The target was an HMA (heavy-metal-associated) domain-containing protein from Eubacteriales, possibly one domain of a longer protein. Its site combined a helix face with strand and loop residues, including the end of the chain. The binder was an antibody Fv.

Target sequence: MGCCGHSNKDHSIVNTLNPQDGIVLKIEGMNCGHCKSSVEKALLKVPGVKQAEVDLAQKQAVVIGAVDRSILVKAVDEAGYRIINLP

Starting design: VH: EVQLVQSGAEVKKPGSSVKVSCKASGYSFDYGYMHWVRQAPGQGLEWIGYIDPLYDLKKYAQKFQGRVTLTSDKSTSTAYMELSSLRSEDTAVYYCAREGDGGIGMAVWGQGTTVTVSS VL: DIQMTQSPSSLSASVGDRVTITCRASEHIDDELSWYQQKPGKVPKLLIYNADNLAEGVPSRFSGSGSGTDFTLTISSLQPEDVATYYCQHNGSVPFTFGQGTRLEIK

A model of the two together, with the target as the first chain:
């Protein structure tokens, strides 16, 4: 017995934001699923953030919203995680 | 290549403060975290803290919280470590070390600054 | 705070030997571990980053492995210039704790 027979167009299947559409933050020290949730919650609390998605394998977060990068960096730092600065 | 040149040796009395400088040259000062590490005579390496010069973010090992202050000056490409309330057990060589671009370990080390705390 | 425990604390080996040094983290740290070499009288030098990546200019006889809590530094064929103390370090989150070091000598 299969659990579903429908085409899955739901947002729940697409769980990776396009890095080209947002602000990309490189983050170290995210070693578990709790880390993903913690970082996403911290970013979503920032006014102007509409979406935030962490990719543990890529060690990054993609943030969609009208927000300054520096505010996002500080939010991640305050959550206890480290931003990697790239040229 | 990035080079790190530290200020000269210091002899200090207990209860005083020391401020060690670390001047970077070669590459952009801003993109790598600057770490501070010390090594007491005959002992291993001990991490003190880091500063992110780009966003002025700082973290310290709990042992040094309240006694250490890390700062940087982008205009001179110089990082500073100030350690206050010095004790004899603070006698050590103090290193600055810059992360490689992309967060690759402490790739470049200063020559070290010997701080001696004695009566 | 994450503790880093190295084994052995010291060892002696002959030129040409395969040398293995281990490092155990008290918590899962994924691959966020570095290895450093400090030759007598010298400043530390980065050997390995992210558990298994060779730093620039490091001879290919050095290699790193491991993930999670157990990590290994290997020297495939020991050379005289490899006399040093070796340190592992967790480098993903604060504090960036070093292991206590492993002193390697030529016998």
């Amino acid at each position: 017995m299969g659990c579903c027979g429908h085409s899955n167009k739901d947002h729940s299947i697409v769980n990776t934001l396009n890095p080209q559409d947002g602000i990309v933050l490189k983050i170290e020290g995210m070693n578990c699923g709790h880390c993903k949730s913690s970082v996403e919650k911290a970013l979503l609390k920032v006014p102007g953030v509409k979406q935030a998605e962490v990719d543990l394998a890529q060690k990054q977060a993609v943030v969609i919203g009208a927000v300054d990068r520096s505010i996002l960096v500080k939010a991640v730092d305050e959550a206890g995680y480290r931003i990697i600065n790239l040229p | 290549e990035v080079q790190l040149v530290q200020s000269g040796a210091e002899v200090k009395k207990p209860g005083s403060s020391v401020k060690v400088s670390c001047k970077a040259s070669g590459y952009s000062f801003d993109y790598g975290y600057m770490h501070w590490v010390r090594q007491a005579p005959g002992q291993g390496l001990e991490w003190i803290g880091y500063i992110d010069p780009l966003y002025d973010l700082k973290k310290y090992a709990q042992k040094f919280q309240g006694r250490v202050t890390l700062t940087s000056d982008k205009s001179t490409s110089t990082a500073y470590m100030e350690l206050s309330s010095l004790r004899s057990e603070d006698t050590a060589v103090y290193y600055c070390a810059r992360e490689g671009d992309g967060g690759i370990g402490m790739a470049v080390w200063g020559q070290g600054t010997t701080v001696t705390v004695s009566s | 705070d994450i503790q880093m425990t190295q084994s052995p604390s010291s060892l002696s080996a002959s030129v040409g030997d395969r040398v293995t040094i281990t490092c155990r983290a008290s918590e899962h740290i994924d691959d966020e571990l570095s290895w450093y070499q400090q030759k007598p009288g010298k400043v530390p030098k980065l050997l390995i980053y992210n558990a298994d990546n060779l730093a620039e200019g490091v001879p290919s006889r050095f290699s790193g492995s491991g993930s999670g809590t157990d990590f290994t530094l290997t020297i495939s064929s020991l050379q005289p210039e490899d006399v040093a103390t070796y340190y592992c370090q967790h480098n993903g989150s604060v504090p960036f704790t070093f292991g206590q070091g492993t002193r390697l000598e030529i016998k």

Residues were numbered sequentially along each chain, rather than by an antibody scheme. All structures and outcomes were computed, not measured, with each mutation's effect inferred from how a prediction model rated the interface.

In the starting model, the heavy chain covered target Ser70, Val73 and Asp77 on the helix and the tail from Arg82 to Pro87. The light chain met target Glu28, Gly29, Lys59 and Arg82. Each round was built on, and compared with, the best design so far, called the working design.

## Round 1

Heavy-chain Leu54→Phe and Gly102→Tyr were tried together. Leu54 had rested against target Asn85, while Gly102 only grazed target Ile84 and Leu86.

The pair was predicted to weaken binding greatly and was dropped. The model could not place the variant reliably. A ring replacing glycine may have crowded the target's tail, though neither mutation was tested alone.

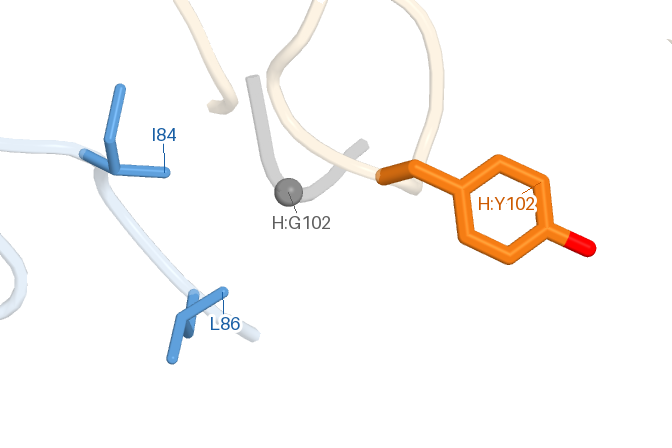
Heavy-chain Gly102→Tyr overlaid on the earlier pose near target Ile84 and Leu86, with the old side chain gray, the new one orange and target residues blue. Dashes in these pictures mark polar contacts in a single prediction; the text follows the consensus of the predictions, so the two can differ.

## Round 2

Heavy-chain Gly103→His changed a CDR-H3 residue that had lightly brushed target Arg82 and Ile84.

The modelled interaction got much weaker, and Gly103 stayed. With no dependable pose, the cause was uncertain. Glycine takes little room and allows unusual backbone angles, and the loop may have needed either property.

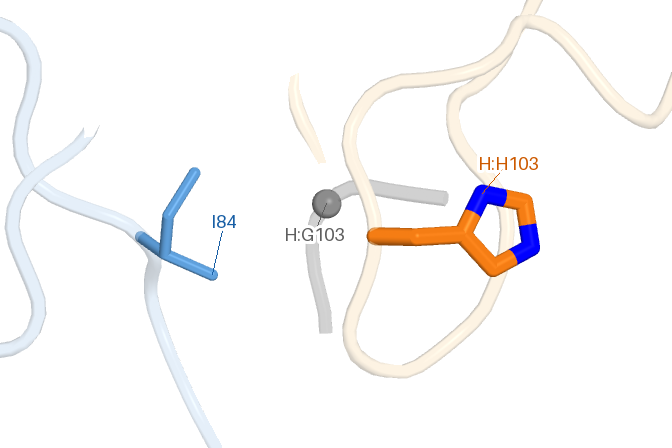
Heavy-chain Gly103→His overlaid on the earlier pose beside target Ile84.

## Round 3

Heavy-chain Leu57→Asn replaced a CDR-H2 side chain that had lain against target Asp77.

This variant was expected to be a far weaker binder and was set aside. No convincing complex emerged. Asparagine is close to leucine in size but polar, suggesting that this spot on the helix preferred a hydrocarbon surface despite the nearby charge.

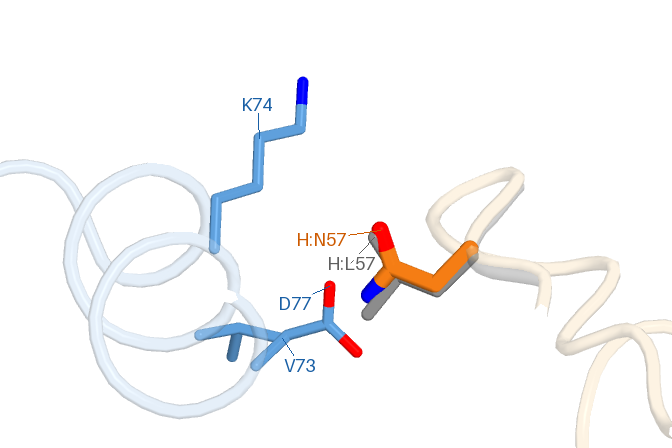
Heavy-chain Leu57→Asn overlaid on the earlier pose near target Val73, Lys74 and Asp77.

## Round 4

Heavy-chain Asp52→Asn was paired with heavy-chain Leu57→Ile. Asp52 had hydrogen-bonded to target Asn85, and Leu57 had touched target Asp77.

The pair was predicted to strengthen binding and entered the working design. Both new residues kept their predecessors' contacts. Heavy-chain Asp30 gained a backbone hydrogen bond to Asn85, while heavy-chain Tyr55 stopped leaning on that residue. Removing a charge at 52 or reshaping the hydrocarbon at 57 may have improved the fit, but their shares could not be separated.

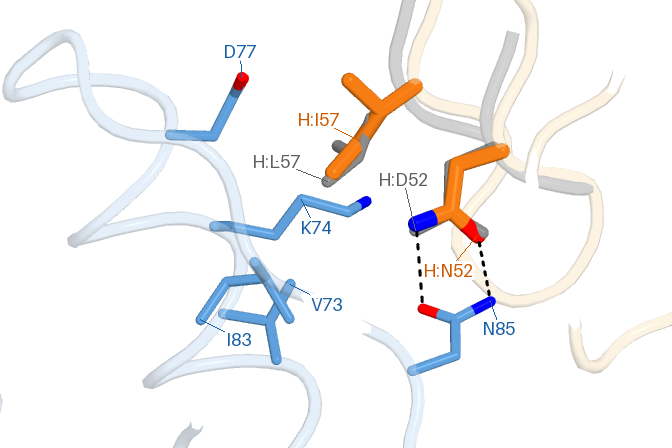
Heavy-chain Leu57→Ile and Asp52→Asn with target Val73, Lys74, Asp77, Ile83 and Asn85.

## Round 5

Light-chain Asp31→Glu lengthened a side chain that had formed a salt bridge with target Lys59.

The mutation was predicted to be neutral and was not kept. Glu31 held no consistent target contact. The bridge therefore seemed dispensable, perhaps because light-chain Glu32 also paired with Lys59.

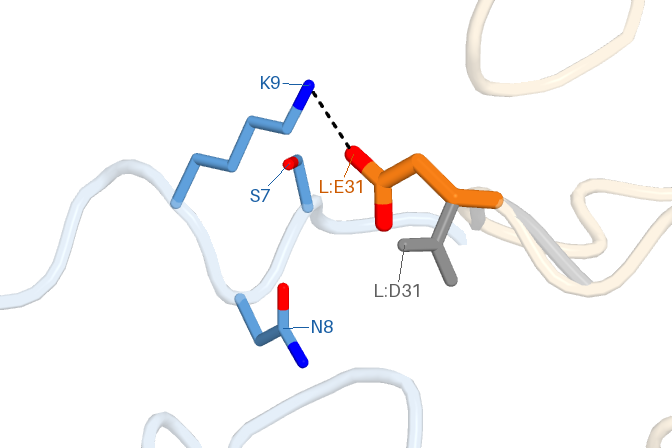
Light-chain Asp31→Glu, with the old binder overlaid on the new pose and target Ser7, Asn8 and Lys9 drawn.

## Round 6

Two heavy-chain tyrosines changed, Tyr31→His and Tyr55→Asn. The first had covered target Leu86 and Pro87, and the second target Ser70 and Val73.

Predicted binding diminished sharply, so both tyrosines remained. The variant lacked a trustworthy pose. Smaller polar residues probably covered these largely nonpolar patches less well, although either change could have been responsible.

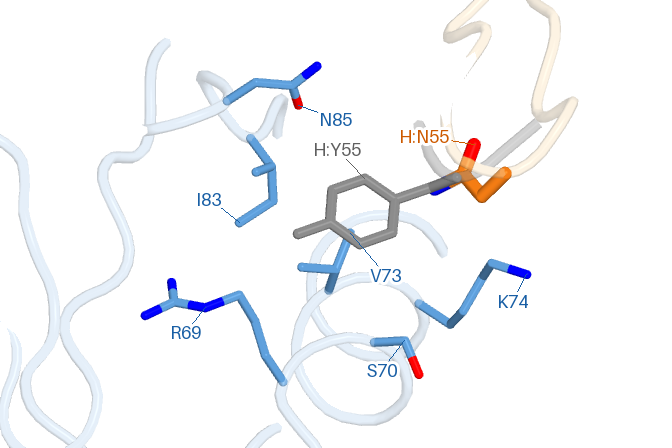
Heavy-chain Tyr55→Asn overlaid on the earlier pose near target Ser70, Val73 and their neighbours.

## Round 7

Heavy-chain Ile57→Trp came with heavy-chain Glu99→Tyr. Ile57 had sat against target Asp77, and Glu99 had made a salt bridge with target Arg82.

The combination was predicted to be strongly deleterious and was discarded. Its position on the target was unresolved. Tryptophan may have been too bulky beside the helix, and tyrosine could not supply the negative charge that had matched Arg82.

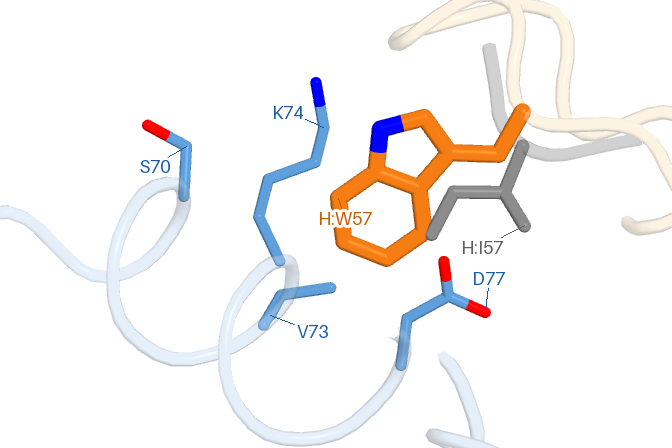
Heavy-chain Ile57→Trp overlaid on the earlier pose near target Ser70, Val73, Lys74 and Asp77.

## Round 8

Heavy-chain Leu54→Tyr and light-chain Phe96→Val altered residues that had packed against target Asn85 and Arg82, respectively.

The modelled interaction was about as strong as before, and the working design stood. Neither new residue kept a stable contact. Heavy-chain Tyr31 left target Leu86 and Pro87 and took over from heavy-chain Asp30 in making a backbone hydrogen bond to Asn85. Heavy-chain Asp56 gained one to target Lys74, while heavy-chain Glu99 neared the like-charged target Glu28.

Gains and losses may have cancelled. Tolerance of a ring at 54 also cast suspicion on Gly102→Tyr in round 1.

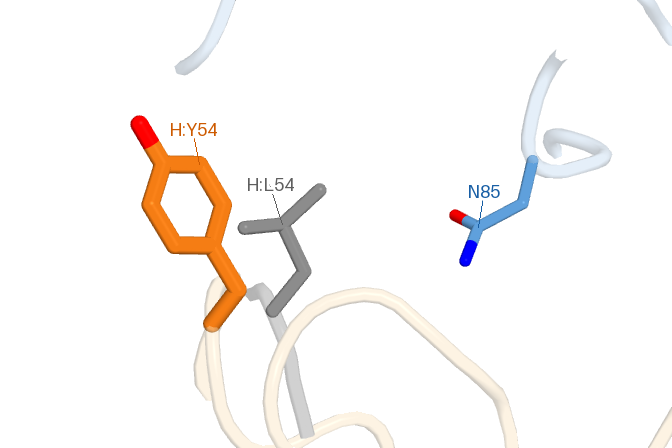
Heavy-chain Leu54→Tyr with target Asn85.

## Round 9

Heavy-chain Tyr31→Val was combined with heavy-chain Tyr33→Gly. Tyr31 had lain over target Leu86 and Pro87. Tyr33 had pressed on target Arg82 and Ile83 and hydrogen-bonded to the Ile83 backbone.

A much weaker binder was expected, and neither mutation was retained. No reliable arrangement was found. Glycine removed both the ring and the hydroxyl at 33, a plausible cause, though Val31 may have contributed.

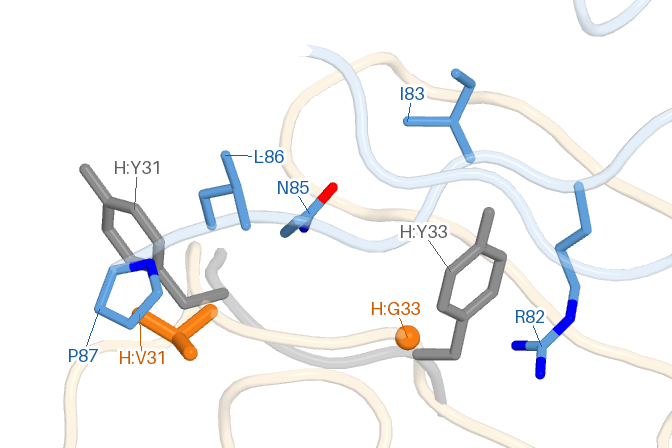
Heavy-chain Tyr31→Val and Tyr33→Gly with target Arg82, Ile83, Asn85, Leu86 and Pro87.

## Round 10

The mutations were heavy-chain Tyr55→Pro and Glu99→Asp. Tyr55 had covered target Ser70 and Val73, and Glu99 had paired with target Arg82.

They were predicted to diminish binding severely and were left behind. The model gave no credible complex. Proline removed the ring and may have distorted CDR-H2, while aspartate kept the charge but may have fallen short of Arg82.

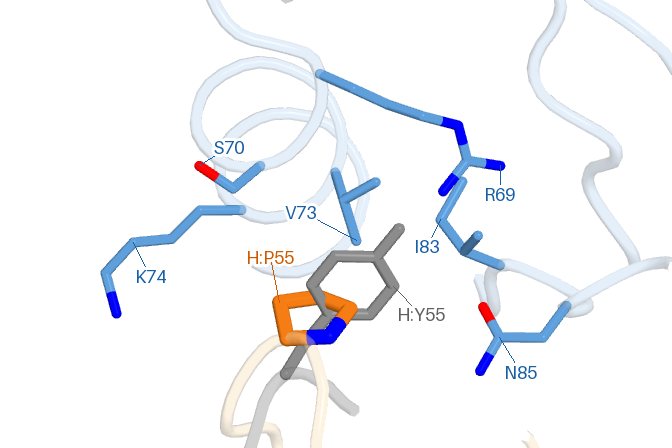
Heavy-chain Tyr55→Pro with target Ser70, Val73 and their neighbours.

## Round 11

Heavy-chain Tyr55→Thr accompanied light-chain Glu32→Arg. Tyr55 had contacted target Ser70 and Val73. Glu32 had bridged to target Lys59 and hydrogen-bonded to target Asn31 and the Gly29 backbone, while sitting near the like-charged Glu28.

The modelled interaction became far weaker, leaving the working design unchanged. The pose was too uncertain to interpret. Arginine might have suited Glu28, but it would have faced a positive Lys59. Losing the Tyr55 ring was another possible cause, as in rounds 6 and 10.

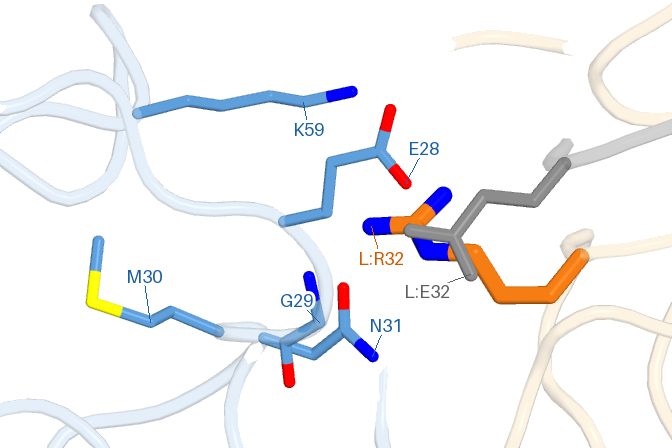
Light-chain Glu32→Arg with target Glu28, Gly29, Met30, Asn31 and Lys59.

## Round 12

Heavy-chain Leu54→Lys and light-chain Asp31→Pro replaced residues that had touched target Asn85 and bridged to target Lys59, respectively.

The pair was predicted to weaken binding and was not adopted. Neither new residue found a lasting partner. Heavy-chain Gly102 gained a backbone-to-backbone hydrogen bond with Asn85, but heavy-chain Asp30 lost its bond there, and heavy-chain Tyr31 left target Leu86 and Pro87.

Similar losses had been tolerated in rounds 5 and 8, so the contacts did not fully explain this result. Lysine's charge or proline's rigidity may have mattered.

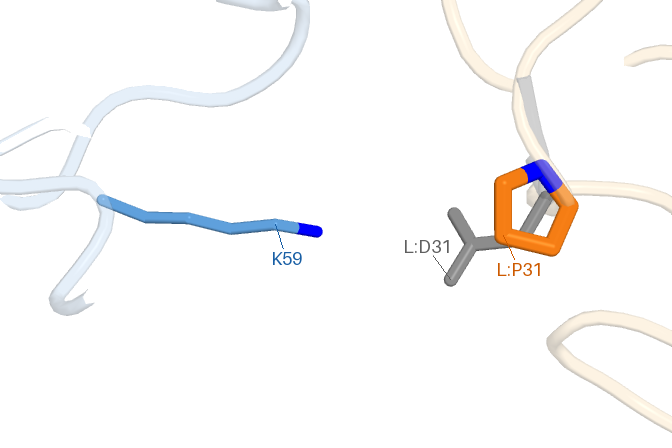
Light-chain Asp31→Pro with target Lys59.

## Round 13

Heavy-chain Ile57→Glu changed the side chain resting on target Asp77.

On its own, this was predicted to be highly deleterious, so Ile57 stayed. No firm pose was obtained. Repulsion from Asp77 was a likely factor, though the earlier result with uncharged asparagine suggested that losing the nonpolar surface was costly in itself.

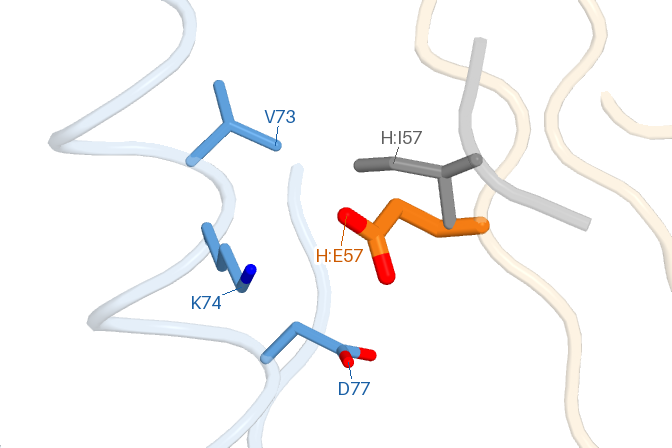
Heavy-chain Ile57→Glu with target Val73, Lys74 and Asp77.

## Round 14

Light-chain His28→Phe was joined by light-chain Asn91→Thr. His28 had only skimmed target Asn31, and Asn91 was by then making marginal contact with target Arg82.

Together they were predicted to boost binding, and both were carried forward. Phe28 packed against Asn31, Thr91 lightly touched target Glu28 and Arg82, and light-chain Asp30 gained a salt bridge to target Lys59. The larger, less polar ring may have seated CDR-L1 better, though its effect was not isolated.

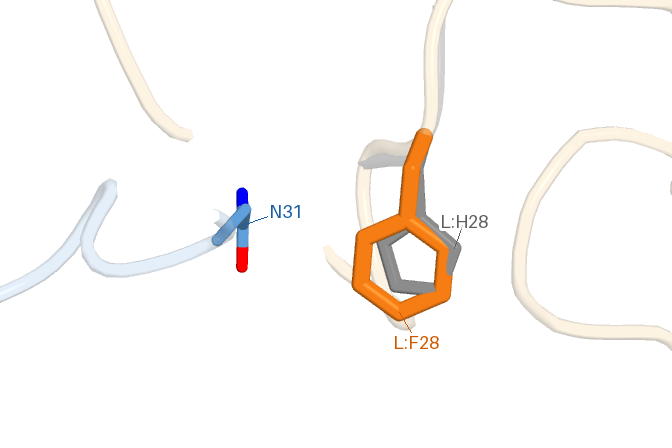
Light-chain His28→Phe with target Asn31.

## Round 15

Heavy-chain Asn52→Tyr was tested with light-chain Phe96→Leu. Asn52 had hydrogen-bonded to target Asn85, and Phe96 had lain against target Arg82.

The modelled interaction got stronger, making this the working design. Both contacts survived, so position 96 apparently needed no aromatic ring. Heavy-chain Tyr31 released target Pro87 and gained a backbone hydrogen bond to Asn85. Heavy-chain Asp101 now hydrogen-bonded to Asn85 and packed on Pro87. Closer engagement of the tail by CDR-H3 could explain the gain, which belonged to the pair.

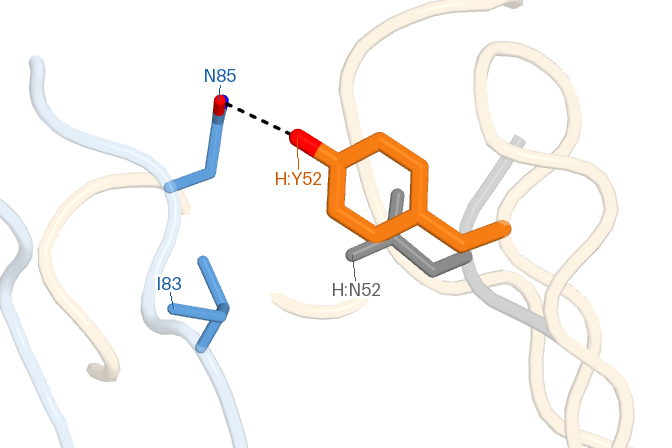
Heavy-chain Asn52→Tyr with target Ile83 and Asn85.

## Round 16

Heavy-chain Tyr31→Asp changed a residue whose remaining contact was a backbone hydrogen bond to target Asn85.

The mutation was predicted to be beneficial and was kept. Asp31 preserved that bond. Heavy-chain Asp101 now packed against Asn85 and heavy-chain Gly102 gained a backbone hydrogen bond to it, while heavy-chain Tyr52 lost its own bond there.

Removing an idle ring may have let the tail settle toward CDR-H3. Histidine and valine at 31 had been tried with other mutations, and while the ring still touched the target, so those results did not conflict.

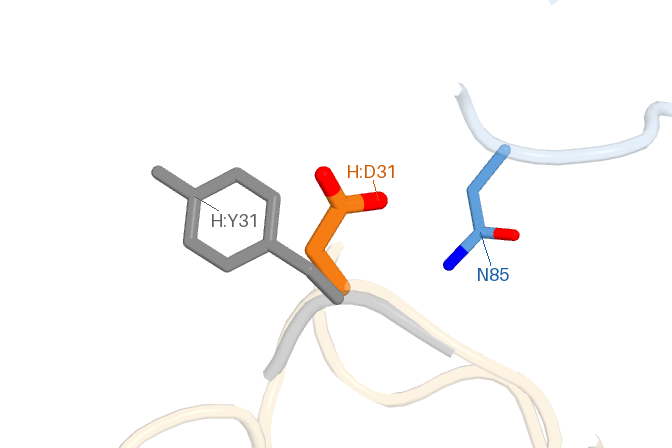
Heavy-chain Tyr31→Asp with target Asn85.

## Round 17

Heavy-chain Tyr50→Glu was paired with heavy-chain Tyr52→Thr. Tyr50 had packed against target Arg82, and Tyr52 had just brushed target Ile83 and Asn85.

This variant was expected to be a weaker binder and was not kept. Glu50 formed a salt bridge with Arg82. Thr52 and heavy-chain Tyr33 met target Leu86, and heavy-chain Asp31 and Leu54 met target Pro87. However, Asp31 and heavy-chain Asp101 lost their contacts with Asn85. The tail seemed to have shifted, and the added bridge apparently did not compensate.

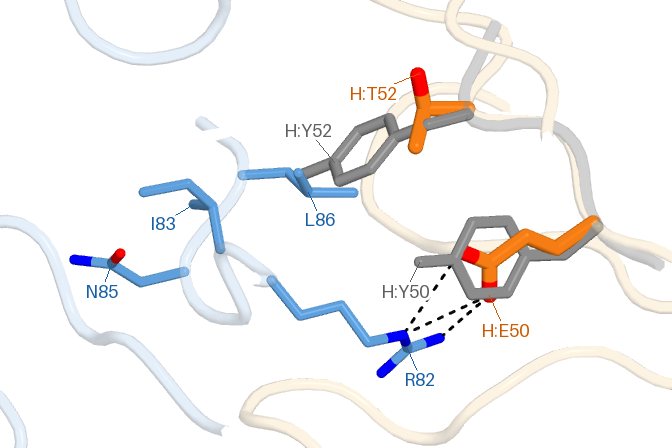
Heavy-chain Tyr50→Glu and Tyr52→Thr with target Arg82, Ile83, Asn85 and Leu86.

## What the predictions favored

The best design came from round 16. It carried heavy-chain Tyr31→Asp, Asp52→Tyr and Leu57→Ile, with light-chain His28→Phe, Asn91→Thr and Phe96→Leu. Its interface was modelled with confidence, and it was expected to be a much stronger binder than the start.

Final design: VH: EVQLVQSGAEVKKPGSSVKVSCKASGYSFDDGYMHWVRQAPGQGLEWIGYIYPLYDIKKYAQKFQGRVTLTSDKSTSTAYMELSSLRSEDTAVYYCAREGDGGIGMAVWGQGTTVTVSS VL: DIQMTQSPSSLSASVGDRVTITCRASEFIDDELSWYQQKPGKVPKLLIYNADNLAEGVPSRFSGSGSGTDFTLTISSLQPEDVATYYCQHTGSVPLTFGQGTRLEIK

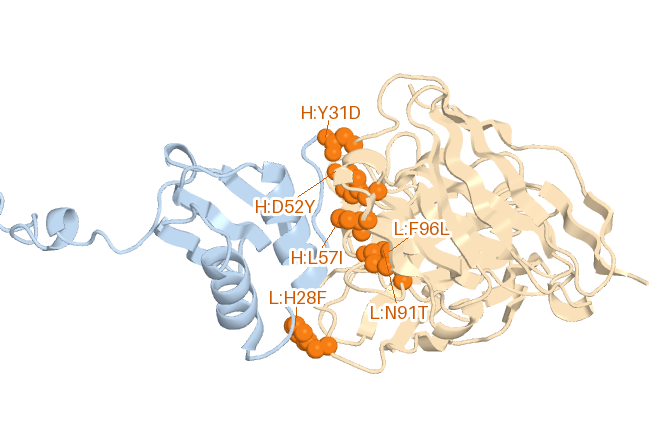
The final complex, with the target pale blue, the binder pale orange and side chains that differ from the start shown as orange spheres.

Around target Arg82, the predictions favored one negative partner, heavy-chain Glu99, amid packing from heavy-chain Tyr33 and Tyr50 and light-chain Leu96. Along the tail, they favored hydrogen bonds from heavy-chain Tyr33 to the target Ile83 backbone, and from heavy-chain Asp101 and the backbones of Asp31 and Gly102 to target Asn85.

On the helix, they favored heavy-chain Tyr55 over target Ser70 and Val73, and a medium-sized aliphatic residue at heavy-chain 57 beside target Asp77, which paired with heavy-chain Lys59. On the light-chain side, they favored acidic residues at 30 to 32 facing target Lys59, and Phe28 against target Asn31.

The clearest things to avoid were asparagine or glutamate at heavy-chain 57 and histidine in place of heavy-chain Gly103, each tested alone. Evidence from paired mutations also argued against enlarging heavy-chain Gly102, replacing heavy-chain Tyr33, Tyr55 or Glu99, reversing the charge of light-chain Glu32, or trading the hold on target Asn85 for another salt bridge.